# Nanobody mutations against a HEAT repeat domain-containing protein

The target was a HEAT repeat domain-containing protein from a Gammaproteobacteria bacterium.

Target sequence: MNREEMFMQLMAVARETPETRRQLVTILSQEAFHRQSLLGTLLEDLRMRGAPVEFIECIGFLRDDDTAARALELLRG

Starting nanobody, numbered sequentially rather than by an antibody scheme: QVQLQESGGGLVQAGGSLKLSCTASGLTLSNYDVGWFRQIARKKREFVASIEGRSGITNYLDSVKGRFIISRDDAKNTLYLQMNSLKPEDTAVYYCAALKYYGVDNPNNIEEYWGQGTQVTVSS

Predicted structure:
Amino acid sequence: MNREEMFMQLMAVARETPETRRQLVTILSQEAFHRQSLLGTLLEDLRMRGAPVEFIECIGFLRDDDTAARALELLRG
Amino acid sequence: QVQLQESGGGLVQAGGSLKLSCTASGLTLSNYDVGWFRQIARKKREFVASIEGRSGITNYLDSVKGRFIISRDDAKNTLYLQMNSLKPEDTAVYYCAALKYYGVDNPNNIEEYWGQGTQVTVSS
């Protein structure tokens, strides 16, 4: 699965999961420094809980400013 | 008491280099996400570069990529910004910051510290 397919799958899952959607919108609404810090905290929590590696990798894409802006637009719309 | 103290600013000609330092007391920098910001007169403070405390991942403002290098010396509890190929547009007050969130479910559970700033002036 390529990066774009993984990203769109993450968006679909998040839109159908109110808690995940709310959490991501909160993170993605922050400016870059705070967003990256919150993502790091989320990723560590996911790793500790044994989340799938592909899911962790995909959440990590949101460090990128353009990717984060796309995600926020999709999750708010 | 937590304190972040920047140093290394000054006047430099375009094309020159400076290295900024930010020494922390009252906290261990490697436990925090740390970064540099700058403020040009009458503009909003702008992100420049960061290092994530846990992962070591670095991030840069696009306009400084390839010219600026962020680094951290854990033994000295000091964050650095090596600034090369300086341009007049880089003229600003530079601030260091340290940030730690304690959970994603309560983003108000946060430690955030800022330095007092160091002036960098790049003449043409």

All structures and binding effects here were computed, with mutants judged by a model's score for the interface, and nothing was measured.

## The second half of CDR3

The first mutant changed E to G at position 112, in CDR3, and was predicted to weaken binding greatly. The nanobody's E112 had formed a hydrogen bond with the target's H34, and without it the model could not place the nanobody reliably. Glycine has no side chain to accept that bond and also loosens the backbone, so either effect may have contributed.

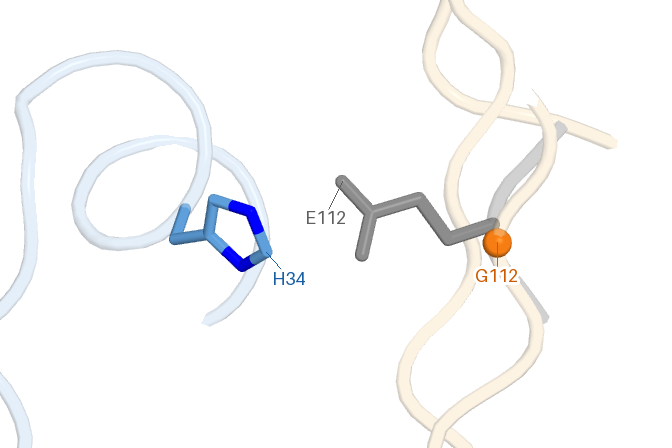
E to G at position 112 beside the target's H34, with the old side chain in gray, the new one in orange and target residues in blue. The close-ups each come from a single predicted structure, whose polar contacts are dashed; only those that persist from model to model count as bonds in the text.

Changing P to I at position 107, also in CDR3, was predicted to strengthen binding. Proline had rested against the target's T26, while isoleucine kept that contact and reached L38 as well. A branched hydrocarbon suits a leucine neighbor, so the gain probably came from burying more nonpolar surface. This mutant became the parent sequence.

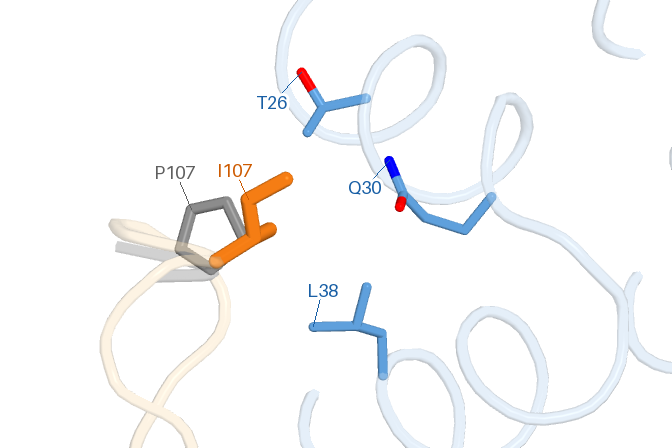
P to I at position 107, with the target's T26, Q30 and L38.

A double mutant in CDR3, V to P at position 104 and D to F at position 105, scored about level with the parent sequence and was not kept. V104 had covered the target's Q23, I27, L38, T41 and L42, whereas proline touched T41, L42 and D45. D105 had hydrogen-bonded to the target's Q23 while sitting near the like-charged E19. Phenylalanine gave up both interactions and lay against Q23, I27 and L42, apparently taking over some of the surface that valine had left.

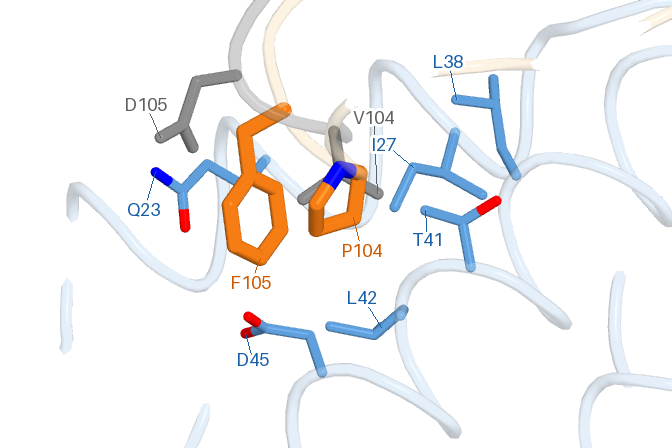
V to P at position 104 and D to F at position 105, with the target's Q23, I27, L38, T41, L42 and D45.

On its own, D to F at position 105 was inferior by the score. With V104 still present, the ring only grazed the target's Q23, so the hydrogen bond was lost with little packing in return. Phenylalanine may have needed the room that proline opened in the double mutant.

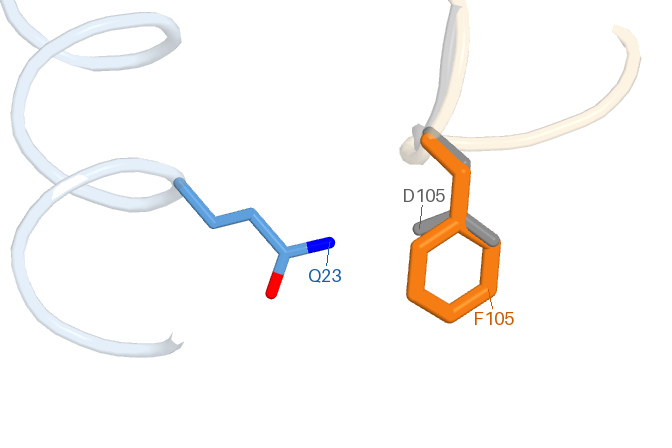
D to F at position 105, with the target's Q23.

## Contacts across the three CDRs

In CDR1, V to N at position 34 left predicted binding essentially unchanged. Both side chains made only glancing contact with the target's F33, which may be why the switch to a polar residue mattered so little. A hydrogen bond from the nanobody's S50 to the target's Q36, also seen in the starting design, reappeared, but the mutation was not carried forward.

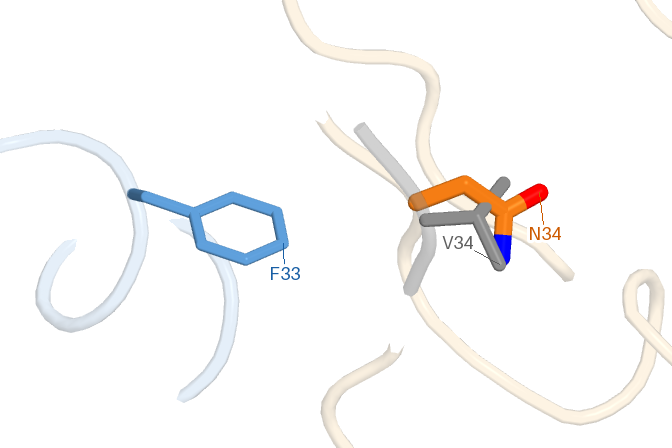
V to N at position 34, with the target's F33.

Back in CDR3, I to M at position 107 made no real difference to the score. Methionine kept the target's T26 and L38 and extended to Q30. Elsewhere, the nanobody's S50 bonded to Q36, its A97 met F33, and its Y101 backbone bonded to T41. These added contacts brought no net benefit, suggesting that either hydrophobic side chain filled the spot adequately, and isoleucine stayed.

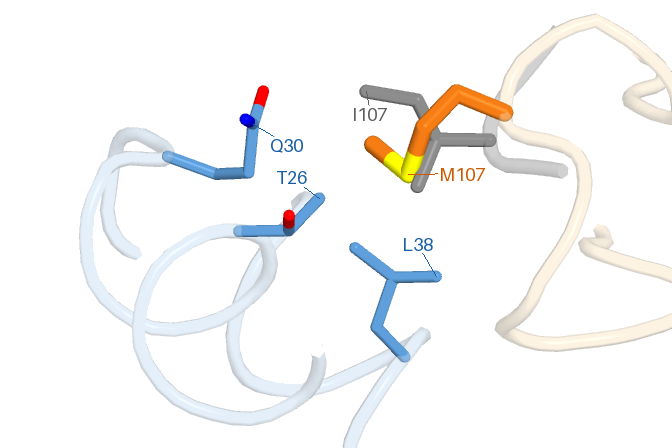
I to M at position 107, with the target's T26, Q30 and L38.

Shortening E to D at position 52, in CDR2, was likewise neutral by the score. Both acids formed a salt bridge with the target's R63, whose long, flexible side chain could presumably adjust to either. The parent sequence retained glutamate.

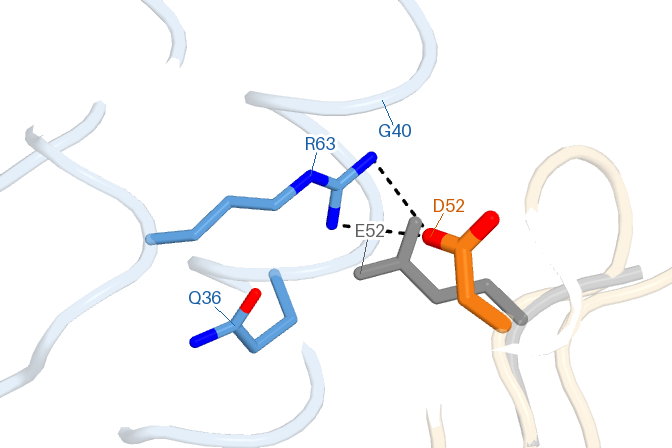
E to D at position 52, with the target's Q36, G40 and R63.

The next mutant combined I to Y at position 57, in CDR2, with I to Y at position 110, in CDR3, and was predicted to strengthen binding greatly. Y57 lay against the target's R63, as isoleucine had, but offered an aromatic face, which generally suits arginine. Y110 packed against the target's H34, which isoleucine had hardly reached. The nanobody's Y101 also gained a hydrogen bond to H34, and the S50 bond to Q36 and the A97 contact with F33 appeared. The comparison could not divide the credit between the two tyrosines, and both entered the parent sequence.

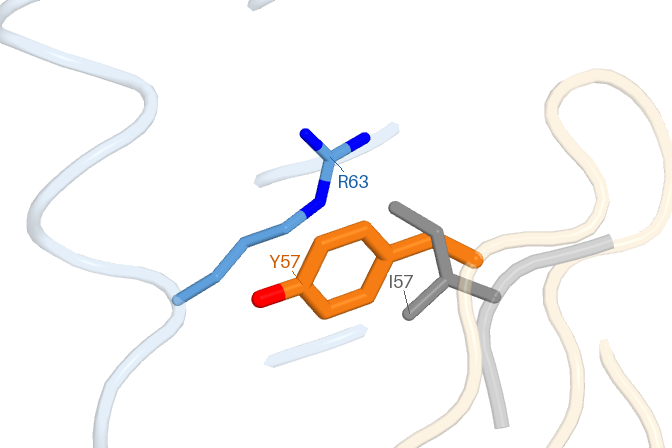
I to Y at position 57, with the target's R63.

## Around the target's H34 to T41 stretch

Replacing Y with D at position 110 was far inferior by the score. Aspartate made no lasting contact with the target, and the nanobody's Y101 lost its hydrogen bond to H34. New contacts from the nanobody's E52 to R63 and from its Y101 backbone to T41 did not compensate. The ring at 110 may have both covered H34 and helped align it with Y101.

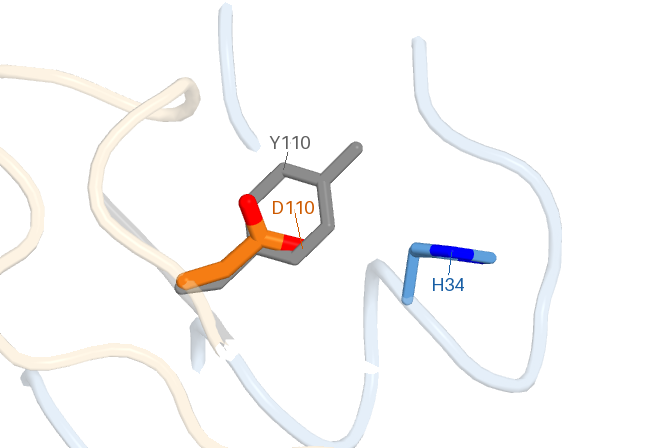
Y to D at position 110, with the target's H34.

Mutating Y to L at position 101, in CDR3, was predicted to weaken binding sharply. Tyrosine had bonded to the target's H34 and packed along H34, S37, L38 and T41, while leucine reached only S37 and L38. The nanobody's V104 also lost the target's I27, and its D62 came near the target's like-charged D66. Hydrophobicity alone seemed insufficient at a site that had used both a broad ring and a polar group.

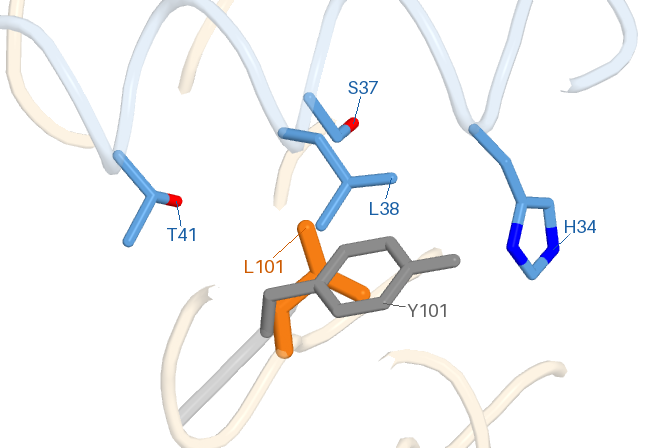
Y to L at position 101, with the target's H34, S37, L38 and T41.

With Y to N at position 110, the mutant was inferior by the score. Like aspartate, asparagine failed to hold any target contact, and the bond from the nanobody's Y101 to H34 disappeared again. Since a neutral side chain also lost ground, the missing ring was a likely common cause, with aspartate's charge perhaps adding to its larger penalty.

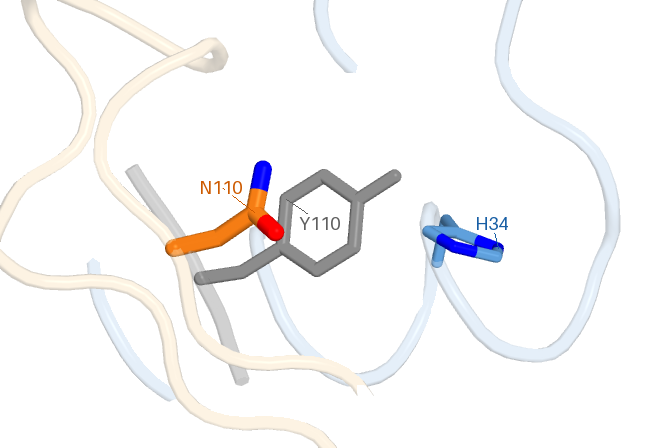
Y to N at position 110, with the target's H34.

Pairing D to S at position 33, in CDR1, with L to W at position 99, in CDR3, was predicted to weaken binding severely. D33 had touched and hydrogen-bonded to the target's S37, and L99 had sat against F33, H34 and S37. The mutant had no dependable modelled arrangement, so its contacts could not be read. Tryptophan may have been too bulky or serine too short, but neither mutation was tested separately.

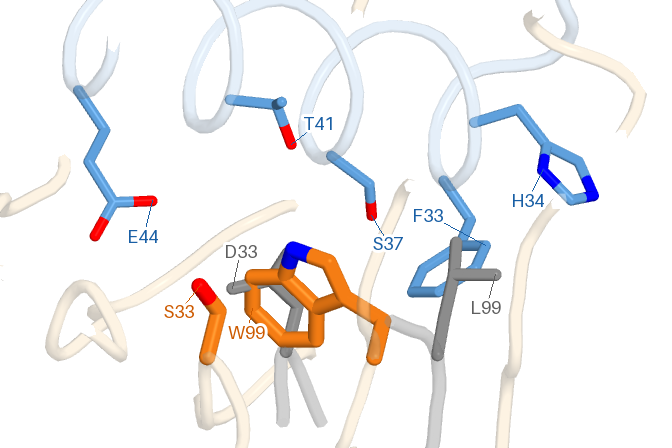
D to S at position 33 and L to W at position 99, with the target's F33, H34, S37, T41 and E44.

The CDR3 mutation G to F at position 103 was predicted to weaken binding. Glycine had skimmed the target's L38 and T41, and phenylalanine only brushed T41, while the neighboring V104 lost the target's I27. The large ring probably disturbed the loop without finding a surface of its own.

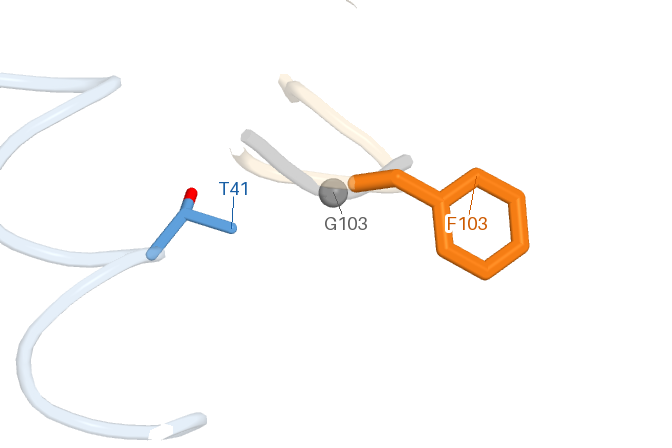
G to F at position 103, with the target's T41.

Combining G to S at position 103 with V to P at position 104 gave about the same score as the parent sequence, which was retained. Serine stayed in light contact with the target's L38 and T41. Proline again traded I27 and L38 for D45 while keeping T41 and L42, and the nanobody's D105 regained its hydrogen bond to Q23. At least in this pairing, the loop tolerated a small side chain at 103.

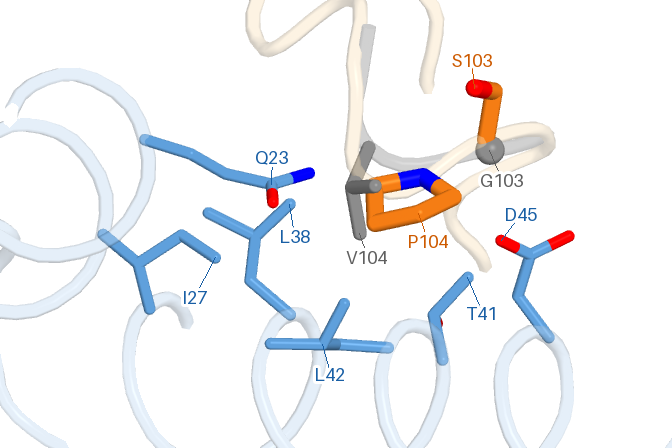
G to S at position 103 and V to P at position 104, with the target's Q23, I27, L38, T41, L42 and D45.

A mutant carrying Y to I at position 57 and Y to F at position 101 was inferior by the score. I57 still touched the target's R63. F101 kept H34, S37 and L38 but lost T41 and, having no hydroxyl, the hydrogen bond to H34. That lost bond was a plausible cause, although removing the ring at 57 could also have contributed.

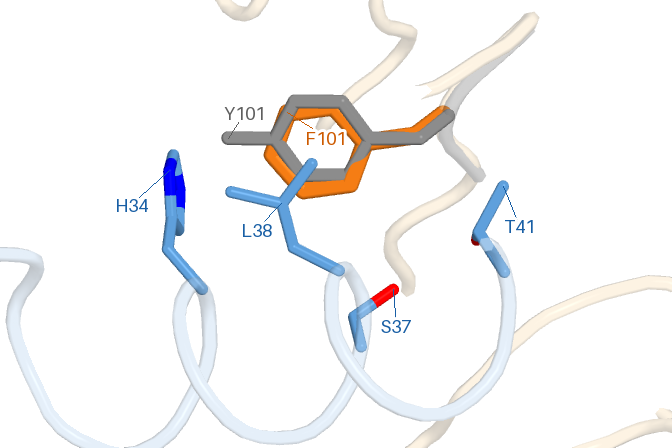
Y to F at position 101, with the target's H34, S37, L38 and T41.

Changing Y to W at position 101 together with Y to Q at position 110 was predicted to weaken binding heavily. Tryptophan covered the target's H34, S37 and L38, but lost T41 and bonded to S37 instead of H34. Glutamine found no stable partner, echoing the other polar replacements at 110. The nanobody's S50 also lost its bond to Q36, and its V104 lost I27. With both tyrosines gone, tryptophan's own share of the drop remained uncertain.

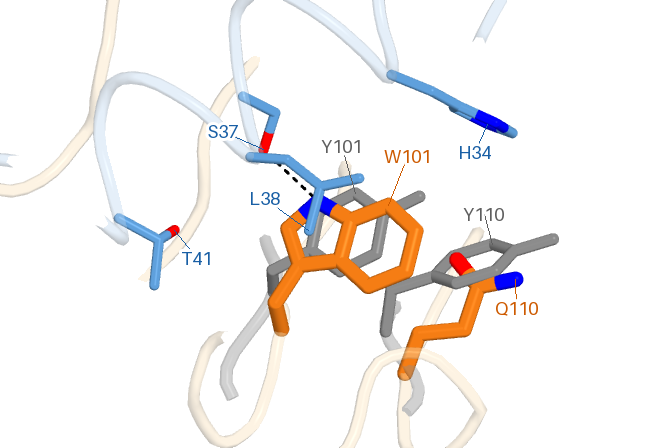
Y to W at position 101 and Y to Q at position 110, with the target's H34, S37, L38 and T41.

## CDR2 beside the target's Q36 and R63

The mutant with N to H at position 59, in CDR2, was superior by the score. Asparagine had packed against the target's Q36 alone, while histidine spanned Q36 and R63, and the nanobody's framework residue F47 also reached Q36. A flat, polar ring probably fitted well between the amide and guanidinium groups. The mutation was kept.

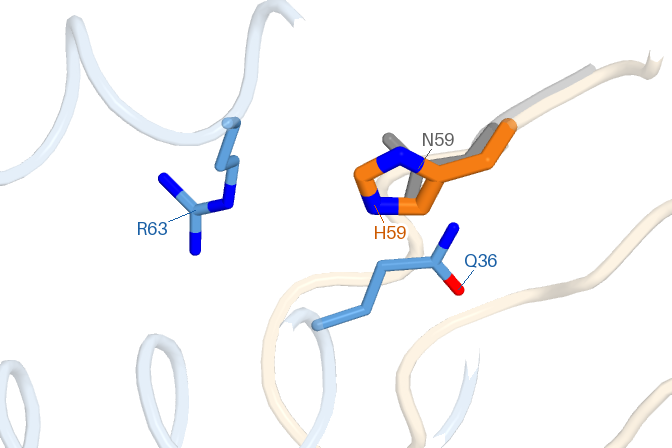
N to H at position 59, with the target's Q36 and R63.

## The interface as a whole

That mutant was the best overall, with a confidently modelled interface, and was far superior to the starting design by the score. It carried I to Y at position 57, N to H at position 59, P to I at position 107 and I to Y at position 110.

Final nanobody: QVQLQESGGGLVQAGGSLKLSCTASGLTLSNYDVGWFRQIARKKREFVASIEGRSGYTHYLDSVKGRFIISRDDAKNTLYLQMNSLKPEDTAVYYCAALKYYGVDNINNYEEYWGQGTQVTVSS

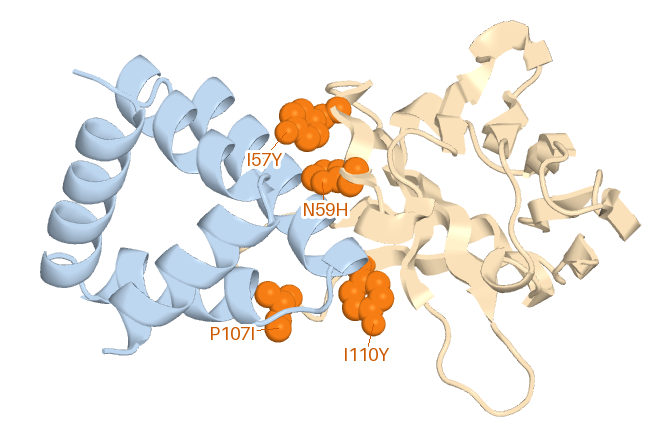
The whole final complex, with the target in pale blue, the nanobody in pale orange and side chains that differ from the start as orange spheres.

The predictions favored surrounding the target's H34, with hydrogen bonds from the nanobody's Y101 and E112 and packing from Y110 and L99. Nearby, the target's F33 was covered by the nanobody's F37, F47, S50, A97 and L99, while D33 bonded to the target's S37 and S50 to its Q36. Of these, only D33 and L99 were mutated around F33 and S37, and only as a pair.

On the target's T26, I27, L38 and L42 surface, the predictions favored medium-sized nonpolar side chains: isoleucine or methionine at nanobody position 107, and valine at 104, where proline was tolerated in double mutants. Around the target's R63, they favored H59, accepted either acid at 52, and supported Y57, though it was never tested alone.

The changes to avoid, by the same predictions, were glycine at 112, leucine at 101, short polar residues at 110, a bulky ring at 103, phenylalanine at 105 beside V104, and serine at 33 combined with tryptophan at 99. Every mutant that gave up Y101 or Y110 was predicted to bind more weakly.